The target is a vacuolar import/degradation Vid27 C-terminal domain-containing protein from Rotaria, and the sequence used may cover just one domain. Its binding site consists mostly of β-strands, with a few adjoining loop residues.

Target sequence: MNIRFKQPTHTYPVNAISIDDNGDYIGSCCQEGKVKTSGLFSKNDDQLTTFPRPIRAVCLDPNFTKTKMFVTGDTSLILNERGTFGRHKTTTLFELNGGLIHTLRWKDTLIAFANEKGVGVYDLRARRLVGFEETDGQKELPRGVYPSQISWNDPTTLAIACAKTIKIISISTETSNEHQSPAPKKHLNTG

Starting minibinder, 63 residues: MRKVITFTSDKAGGSGEANRAFVKELRRTSRENGITLANDSEDDDALEYMSAAEIAEYLLTPS

Predicted structure:
């Protein structure tokens, strides 16, 4: 899809874009920390949010038409939503020391994110990390491509592609009674 | 996260025959583990020049 803005939104190159499932809205982010959401077919649905740091990844709620929610990523995972009286509200969901988040993929209540250390999944309903899959093999690759690419198969299945490897991850929504911490361990079970 | 299934092919991305074999085994193993990939197409001729990343996206995009 080749999407054109009616008027320039960003002075610097856009780092990422995201389109909701209906194809009615586009989100974009840039190095200046500006993040804009725009109606593709409506003049009056534009919203601009400015962050103090560069934003490399953005994803709209698949049902953005109804929720007007979106997630942005620098080194942290940040939920953006409308607060009281239509004001913009941000909530830091998770803080990491894994470098900049370069990819975000939203499915239902789950946010998959990729940074330099690997791929994690955050559950917006439970407000915690479900797990994290390290991608150490990609450290041996040239820096011409992001370390991993991620895609949702369905609400319970995520694919991670790196080099010549594809990992299919089945995600359980049933919580272990052993996990009372909002931040699960960094390693995922292999099986 | 409950279950991780890893597929690695030294020859994926090198030829269409290698890519088709990789996808066939990936679909079969996924089904045996109760996972149905979004693209269940029998038309694998499109795989001729795909990298592993492109194959993953292809398999997860409904046909």
């Amino acid at each position: 899809m080749n999407i054109r803005f009616k008027q320039p939104t960003h002075t610097y190159p856009v780092n990422a874009i995201s389109i909701d499932d209906n194809g009615d809205y586009i989100g974009s982010c840039c190095q200046e920390g500006k993040v804009k959401t725009s109606g593709l077919f409506s003049k009056n649905d534009d919203q601009l949010t400015t962050f103090p740091r560069p934003i490399r990844a953005v994803c709209l709620d698949p049902n953005f038409t109804k929720t007007k929610m979106f997630v942005t990523g620098d080194t942290s995972l940040i939920l953006n939503e409308r607060g009281t009286f239509g004001r913009h509200k941000t909530t830091t969901l998770f803080e990491l020391n894994g470098g900049l988040i370069h990819t975000l993929r939203w499915k239902d209540t789950l946010i998959a994110f990729a940074n330099e250390k690997g791929v994690g999944v955050y559950d917006l309903r439970a407000r915690r990390l479900v797990g994290f899959e390290e991608t150490d093999g990609q450290k041996e690759l040239p820096r011409g491509v992001y370390p991993s690419q991620i895609s949702w198969n369905d609400p319970t299945t995520l694919a991670i592609a790196c080099a010549k490897t594809i990992k299919i991850i089945s995600i359980s929504t049933e919580t272990s009674n052993e996990h009372q911490s909002p931040a699960p361990k960094k390693h995922l079970n292999t099986g | 996260m409950r279950k991780v299934i890893t597929f690695t092919s030294d020859k994926a991305g090198g030829s269409g025959e290698a890519n088709r074999a990789f996808v066939k085994e990936l679909r079969r193993t996924s089904r045996e583990n109760g996972i149905t990939l979004a693209n269940d197409s029998e038309d694998d001729d499109a795989l001729e020049y795909m990298s592993a990343a492109e194959i993953a996206e292809y398999l997860l995009t409904p046909s």

The binder's first strand pairs with the target's backbone from K164 to S170. Its first helix covers target I166 and I168, while its third helix lies across target Q149, S151, N153 and I166. All structures here are computed, so every effect on binding is a prediction rather than a measurement. Each variant is made from, and compared with, the best design so far, called the template.

## Variant 1: F7W + A56R

F7W + A56R is expected to reduce affinity sharply. In the template, binder F7 forms a backbone hydrogen bond with target I166 and rests against I168, while A56 in the third helix also meets I166. The variant cannot be placed reliably on the target. Both substitutions add bulk and may crowd this hydrophobic patch.

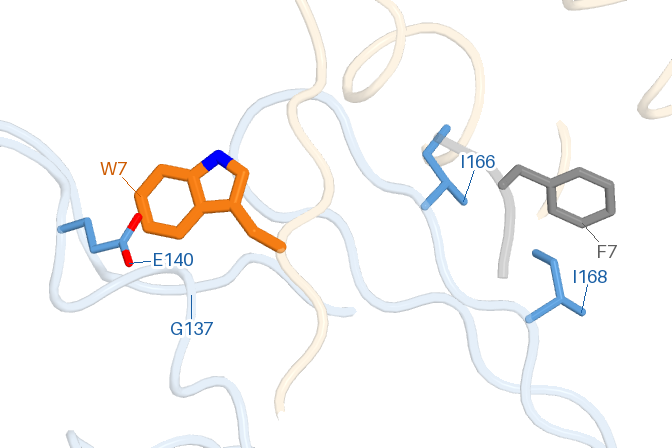
F7W laid onto the template's pose, with the old side chain gray, the new one orange and target G137, E140, I166 and I168 blue. Dashes in these pictures mark polar contacts in a single prediction; a bond that most other predictions lack is treated as absent in the text.

## Variant 2: A52P + A53Q

Predicted affinity decreases with A52P + A53Q. These third-helix alanines touch target K164 and Q149, respectively, and their replacements leave the binding mode uncertain. Proline may distort the local backbone, or glutamine may need more room than is available.

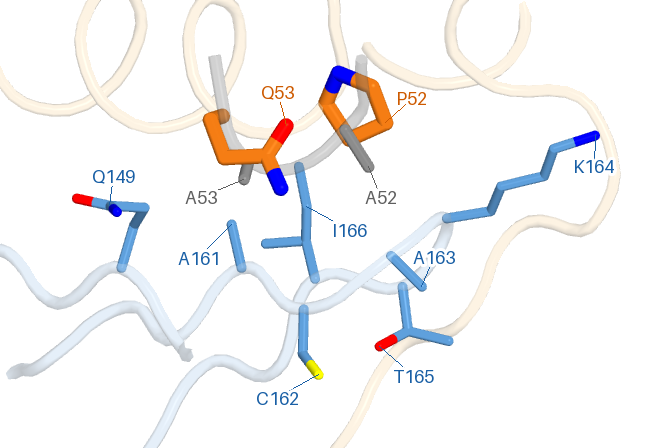
A52P + A53Q beside target Q149 and A161 through I166.

## Variant 3: A12V

A12V brings a large predicted gain and is carried forward. Binder A12, in the loop after the first strand, has no stable target contact. Valine lies against target K164 and makes a backbone hydrogen bond to it, while binder L60 picks up target W152. The branched side chain plausibly steadies the loop against the aliphatic part of the lysine.

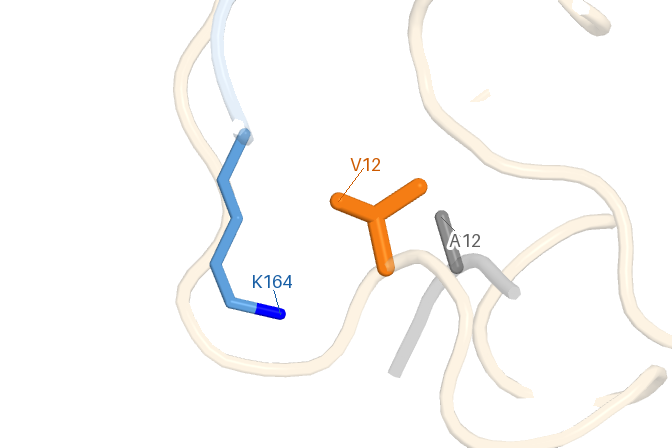
A12V next to target K164.

## Variant 4: I5D + K11H

The modelled interaction gets much weaker with I5D + K11H. Binder D5 keeps the backbone bond to target I168, but H11 gives up the lysine's contacts with target T190 and G191. The binder shifts, separating its K3 from target S170 and its V4 from target E133 and K167. Aspartate is a poor strand former and may loosen the pairing, though its effect is not isolated.

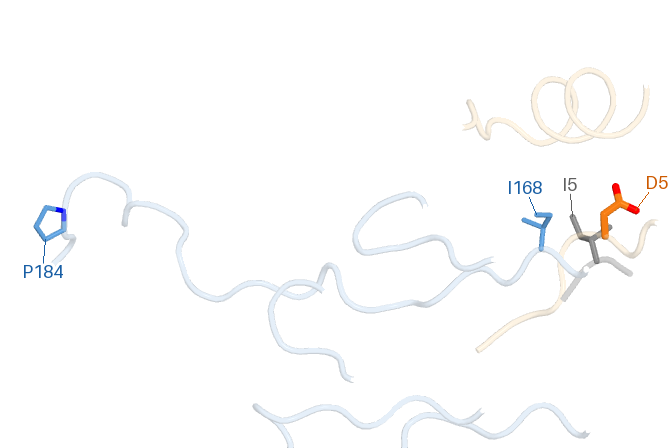
I5D with target I168 and P184.

## Variant 5: F7H + A38M

F7H + A38M gives a large predicted loss. Besides pairing with target I166, the template's F7 contacts target I168, K186 and L188, and binder loop residue A38 hydrogen bonds through its backbone to target N153. No dependable arrangement emerges for the variant. A more polar ring or a bulkier loop residue could each be responsible.

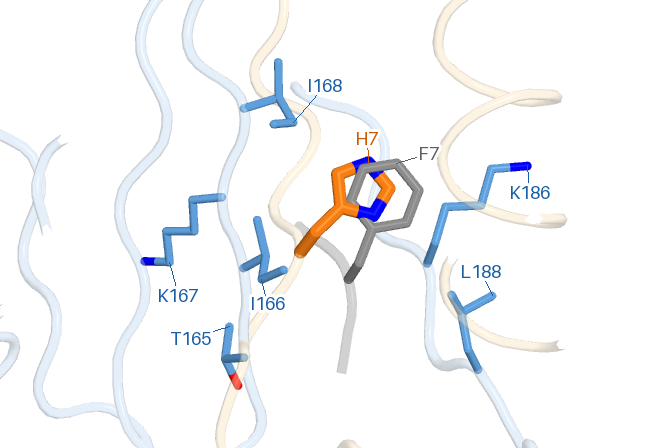
F7H overlaid on the template's pose, near target T165 through I168, K186 and L188.

## Variant 6: K3M + F7L

Predicted affinity is essentially unchanged by K3M + F7L, so the template stays. Binder position 3 trades its backbone bond to target S170 for contacts with E133 and K167. Binder L7 still pairs with target I166 but lacks the ring's other contacts. Meanwhile, binder V4 exchanges its packing for a backbone bond to target I168, and binder M1 reaches target F132 and E133. The gains and losses appear to cancel.

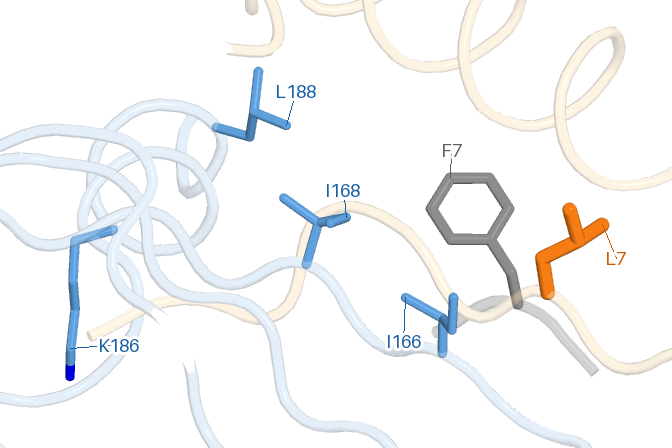
F7L among target I166, I168, K186 and L188.

## Variant 7: V4I + T6Y

With V4I + T6Y, predicted affinity decreases steeply. On the binder strand, V4 sits against target E133, K167 and I169, while T6 touches K167 and bonds to the backbone of target K186. The variant has no well-defined placement, suggesting that this face of the strand has little room for one or both larger side chains.

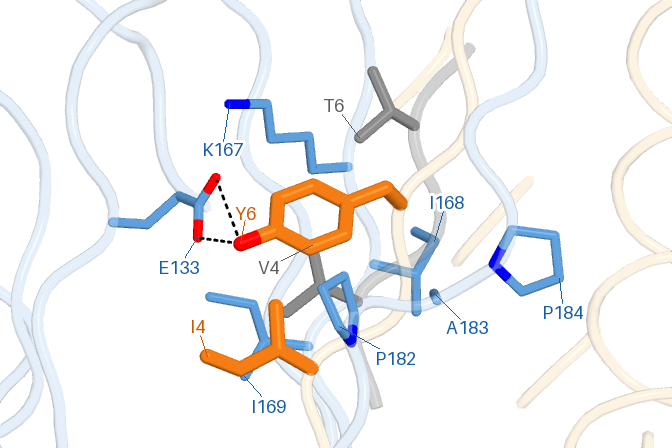
V4I + T6Y with target E133, K167 through I169 and P182 through P184.

## Variant 8: L26P + A56L

L26P + A56L is expected to reduce affinity greatly. Binder L26 and A56 converge on target I166 from the first and third helices, and the complex becomes uncertain once they are replaced. Proline probably disrupts the first helix, and leucine may be too large for the alanine's space.

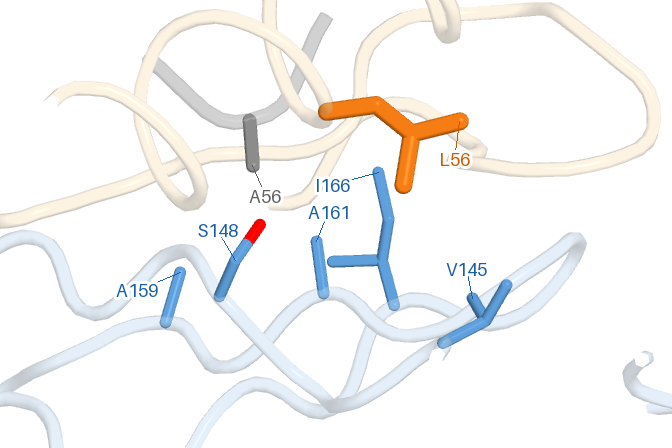
A56L placed on the template's pose, with target V145, S148, A159, A161 and I166.

## Variant 9: L37P + A53G

A large predicted loss follows L37P + A53G. Binder loop residue L37 grazes target N153 and I168, whereas proline grazes only N153. At binder position 53, alanine's contact with target Q149 fades to a light touch on Q149 and A161. Binder L60 also loses target S151 and W152, and binder V4 loses target E133. Altered backbone flexibility may explain these more distant effects.

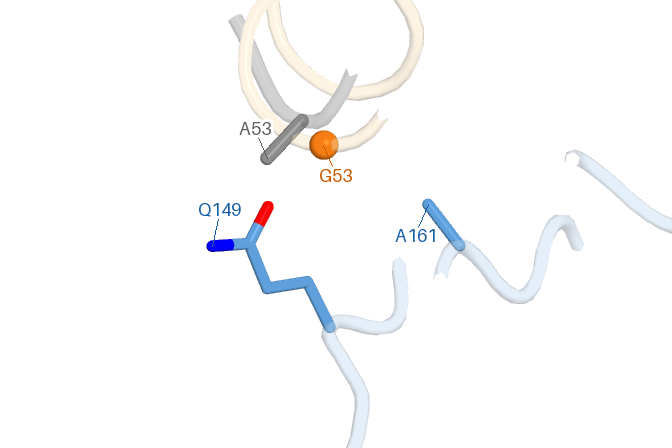
A53G facing target Q149 and A161.

## Variant 10: A53N

A53N alone makes the modelled interaction weaker. Asparagine retains alanine's contact with target Q149 and adds a hydrogen bond to the backbone of target P147, but binder L60 parts from target W152. The new bond may not repay the cost of burying a polar group or nudging the helix.

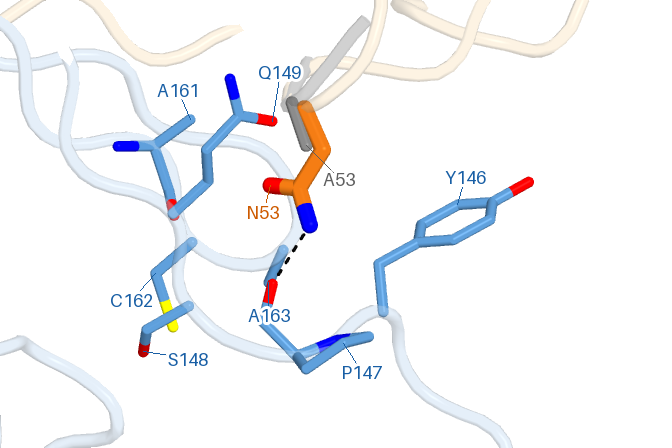
A53N alongside target Y146 through Q149 and A161 through A163.

## Variant 11: M1G + I5L

M1G + I5L is expected to enhance affinity, and both substitutions enter the template. Binder M1 covers target V121, G131 and I169; glycine instead forms a backbone bond with target S172. Binder L5 preserves the backbone bond to target I168, while binder R2 and I35 gain target G131 and S170, respectively. Longer strand pairing is a plausible reason, although leucine may contribute too.

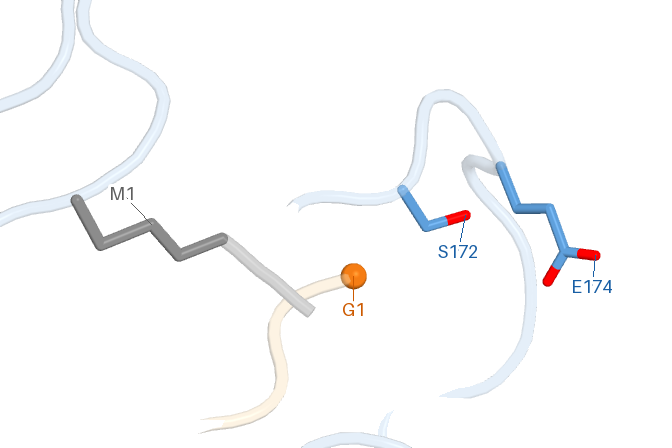
M1G near target S172 and E174, with the old binder laid onto the new pose.

## Variant 12: K11N + A52R

Predicted affinity decreases markedly with K11N + A52R. Binder K11 has no persistent target contact in this template, whereas A52 nestles against target K164 and I166. The variant's position on the target is unresolved. Arginine could crowd that spot and bring positive charge close to K164, but an effect of the loop substitution cannot be excluded.

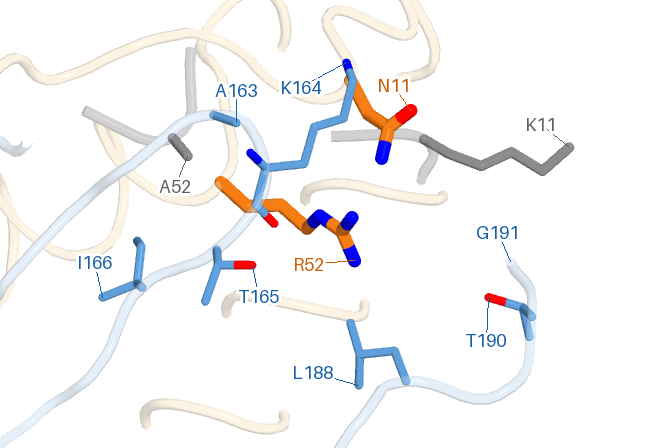
K11N + A52R on the template's pose, with target A163 through I166, L188, T190 and G191.

## Variant 13: T6W + A38S

The modelled interaction becomes far weaker with T6W + A38S. Binder T6 normally lies against target K167, and the backbone of binder A38 bonds to target N153. The variant yields no trustworthy contacts to compare. As in variant 7, a large aromatic at position 6 accompanies the loss, which hints at crowding without isolating it.

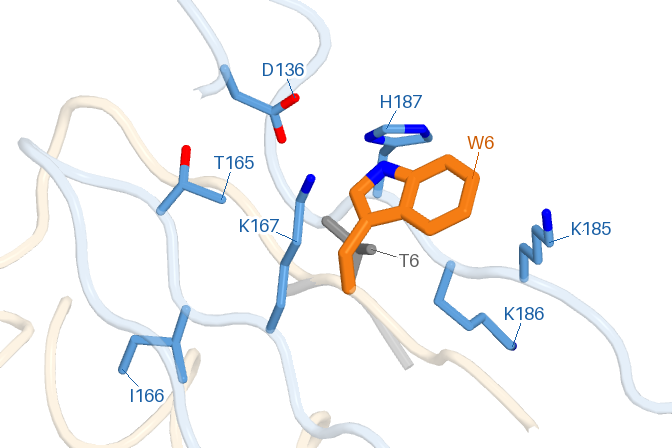
T6W amid target D136, T165 through K167 and K185 through H187.

## Variant 14: I35S

I35S by itself produces a large predicted loss. From a binder loop, I35 reaches target I168 and S170; with serine, the binder finds no reliable fit. The small polar side chain probably removes hydrophobic cover from I168 and may also loosen the binder's own fold.

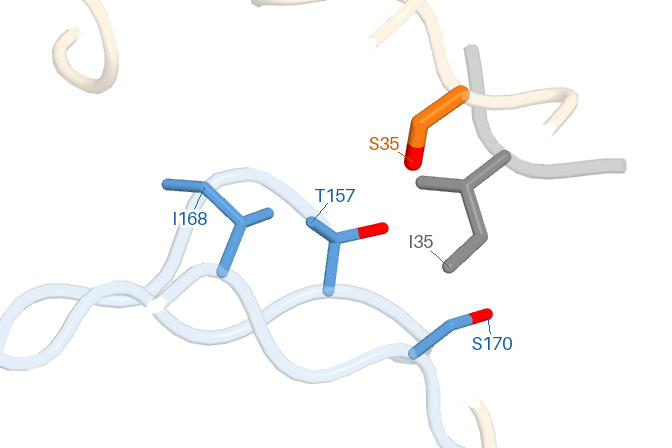
I35S with target T157, I168 and S170.

## Variant 15: R2M + L60A

Predicted affinity increases with R2M + L60A, which becomes the template. Binder R2 touches target G131 and I169, hydrogen bonds to the F132 backbone and forms a salt bridge with E133. Methionine gives up those polar bonds but lies against all of these residues and target V121. Binder A60 keeps leucine's contacts with target S151 and N153 while losing W152, L158 and A159, and binder I35 loses target S170. A better nonpolar fit at position 2 may outweigh these losses, though the two substitutions cannot be separated.

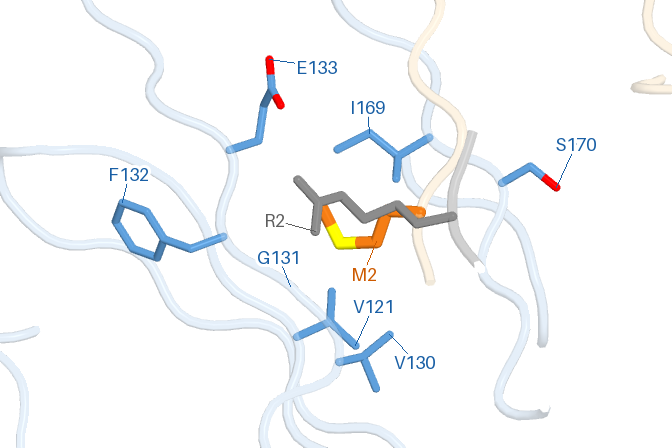
R2M beside target V121, V130 through E133, I169 and S170.

## Variant 16: M2F

M2F leaves predicted affinity about level and is not kept. Phenylalanine retains methionine's contacts and adds target V130 and I171. The patch seems to accept either hydrophobic side chain, with no evident benefit from the extra reach.

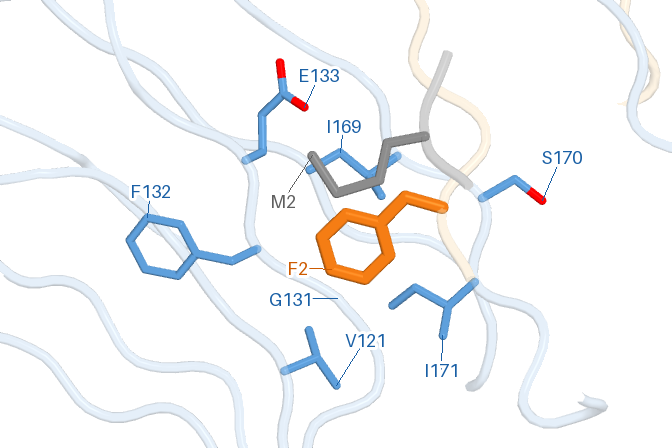
M2F with target V121, G131 through E133 and I169 through I171.

## Variant 17: A52L + A53M

A52L + A53M is expected to reduce affinity. Binder L52 adds target A161 and T165 to alanine's contacts with K164 and I166, and M53 remains against target Q149. Binder T8, I35 and L37 also gain contacts, but V12 loses both its hydrogen bond and its packing with target K164. Added bulk on the helix may displace this useful loop interaction.

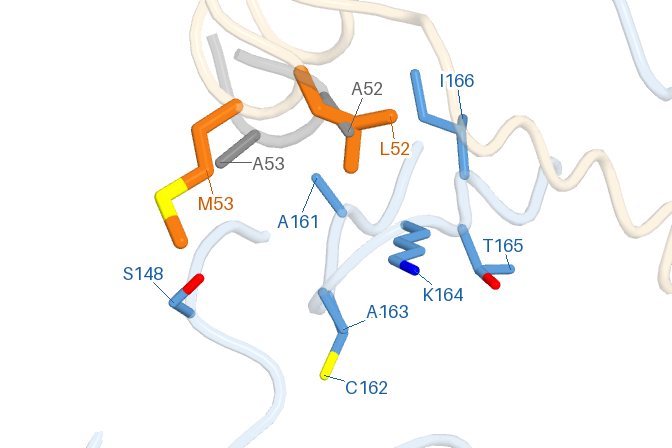
A52L + A53M near target S148 and A161 through I166.

## Variant 18: F7Y + A53G

F7Y + A53G makes no appreciable difference to predicted affinity, and the template is retained. Binder Y7 meets target I166 and I168 as phenylalanine does. Binder G53 only brushes target Q149 and A161, while binder T6 gains a backbone bond with target K186. Since A53G is tolerated here, L37P is the likelier cause of the loss in variant 9, unless tyrosine compensates for the glycine.

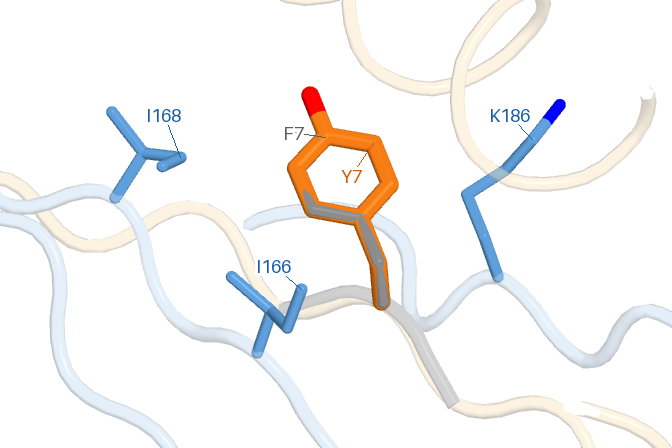
F7Y with target I166, I168 and K186, the old binder laid onto the new pose.

## The final design

The best design is variant 15, carrying M1G + R2M + I5L + A12V + L60A. It shows a large predicted gain over the start, and its interface is modelled with confidence.

Final sequence: GMKVLTFTSDKVGGSGEANRAFVKELRRTSRENGITLANDSEDDDALEYMSAAEIAEYLATPS

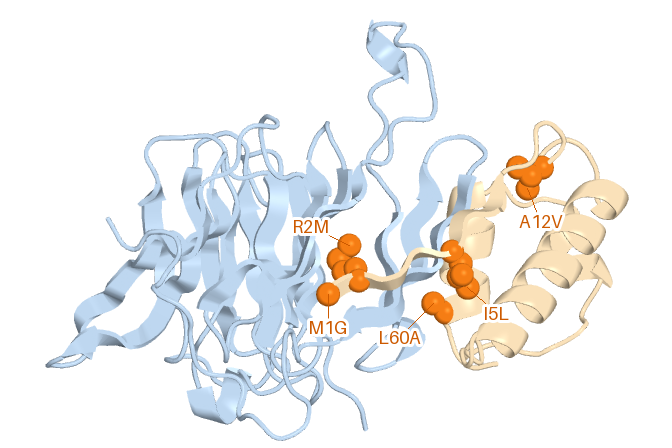
The whole final complex, with the target pale blue, the binder pale orange and side chains that differ from the start as orange spheres.

## What the target wants

The predictions favor a binder strand paired along the target's backbone, with binder positions 1, 3, 5, 7 and 9 bonding to target S172, S170, I168, I166 and K164. Glycine at position 1 works together with leucine at 5. Methionine or phenylalanine at position 2 suits the patch around target V121 and I169. Position 7 takes phenylalanine, with leucine and tyrosine tolerated in the pairs tested. Valine at position 12, against target K164, gives the clearest gain from a single substitution.

Around the strand, the favored designs keep hydrophobic binder F22, L26, I35 and I55 over target I166 and I168, and the backbone of binder T36 and A38 bonded to target N153. Of these, only I35 is tested alone, and serine is a poor replacement. The third helix fares best with small alanines at 52, 53 and 56, and accepts another at 60 alongside R2M.

The predictions argue against enlarging binder positions 52, 53 and 56, even when this adds contacts. They also disfavor large aromatics at 6, aspartate at 5, histidine or tryptophan at 7, and proline at 26 or 37, although most of these cautions rest on paired substitutions.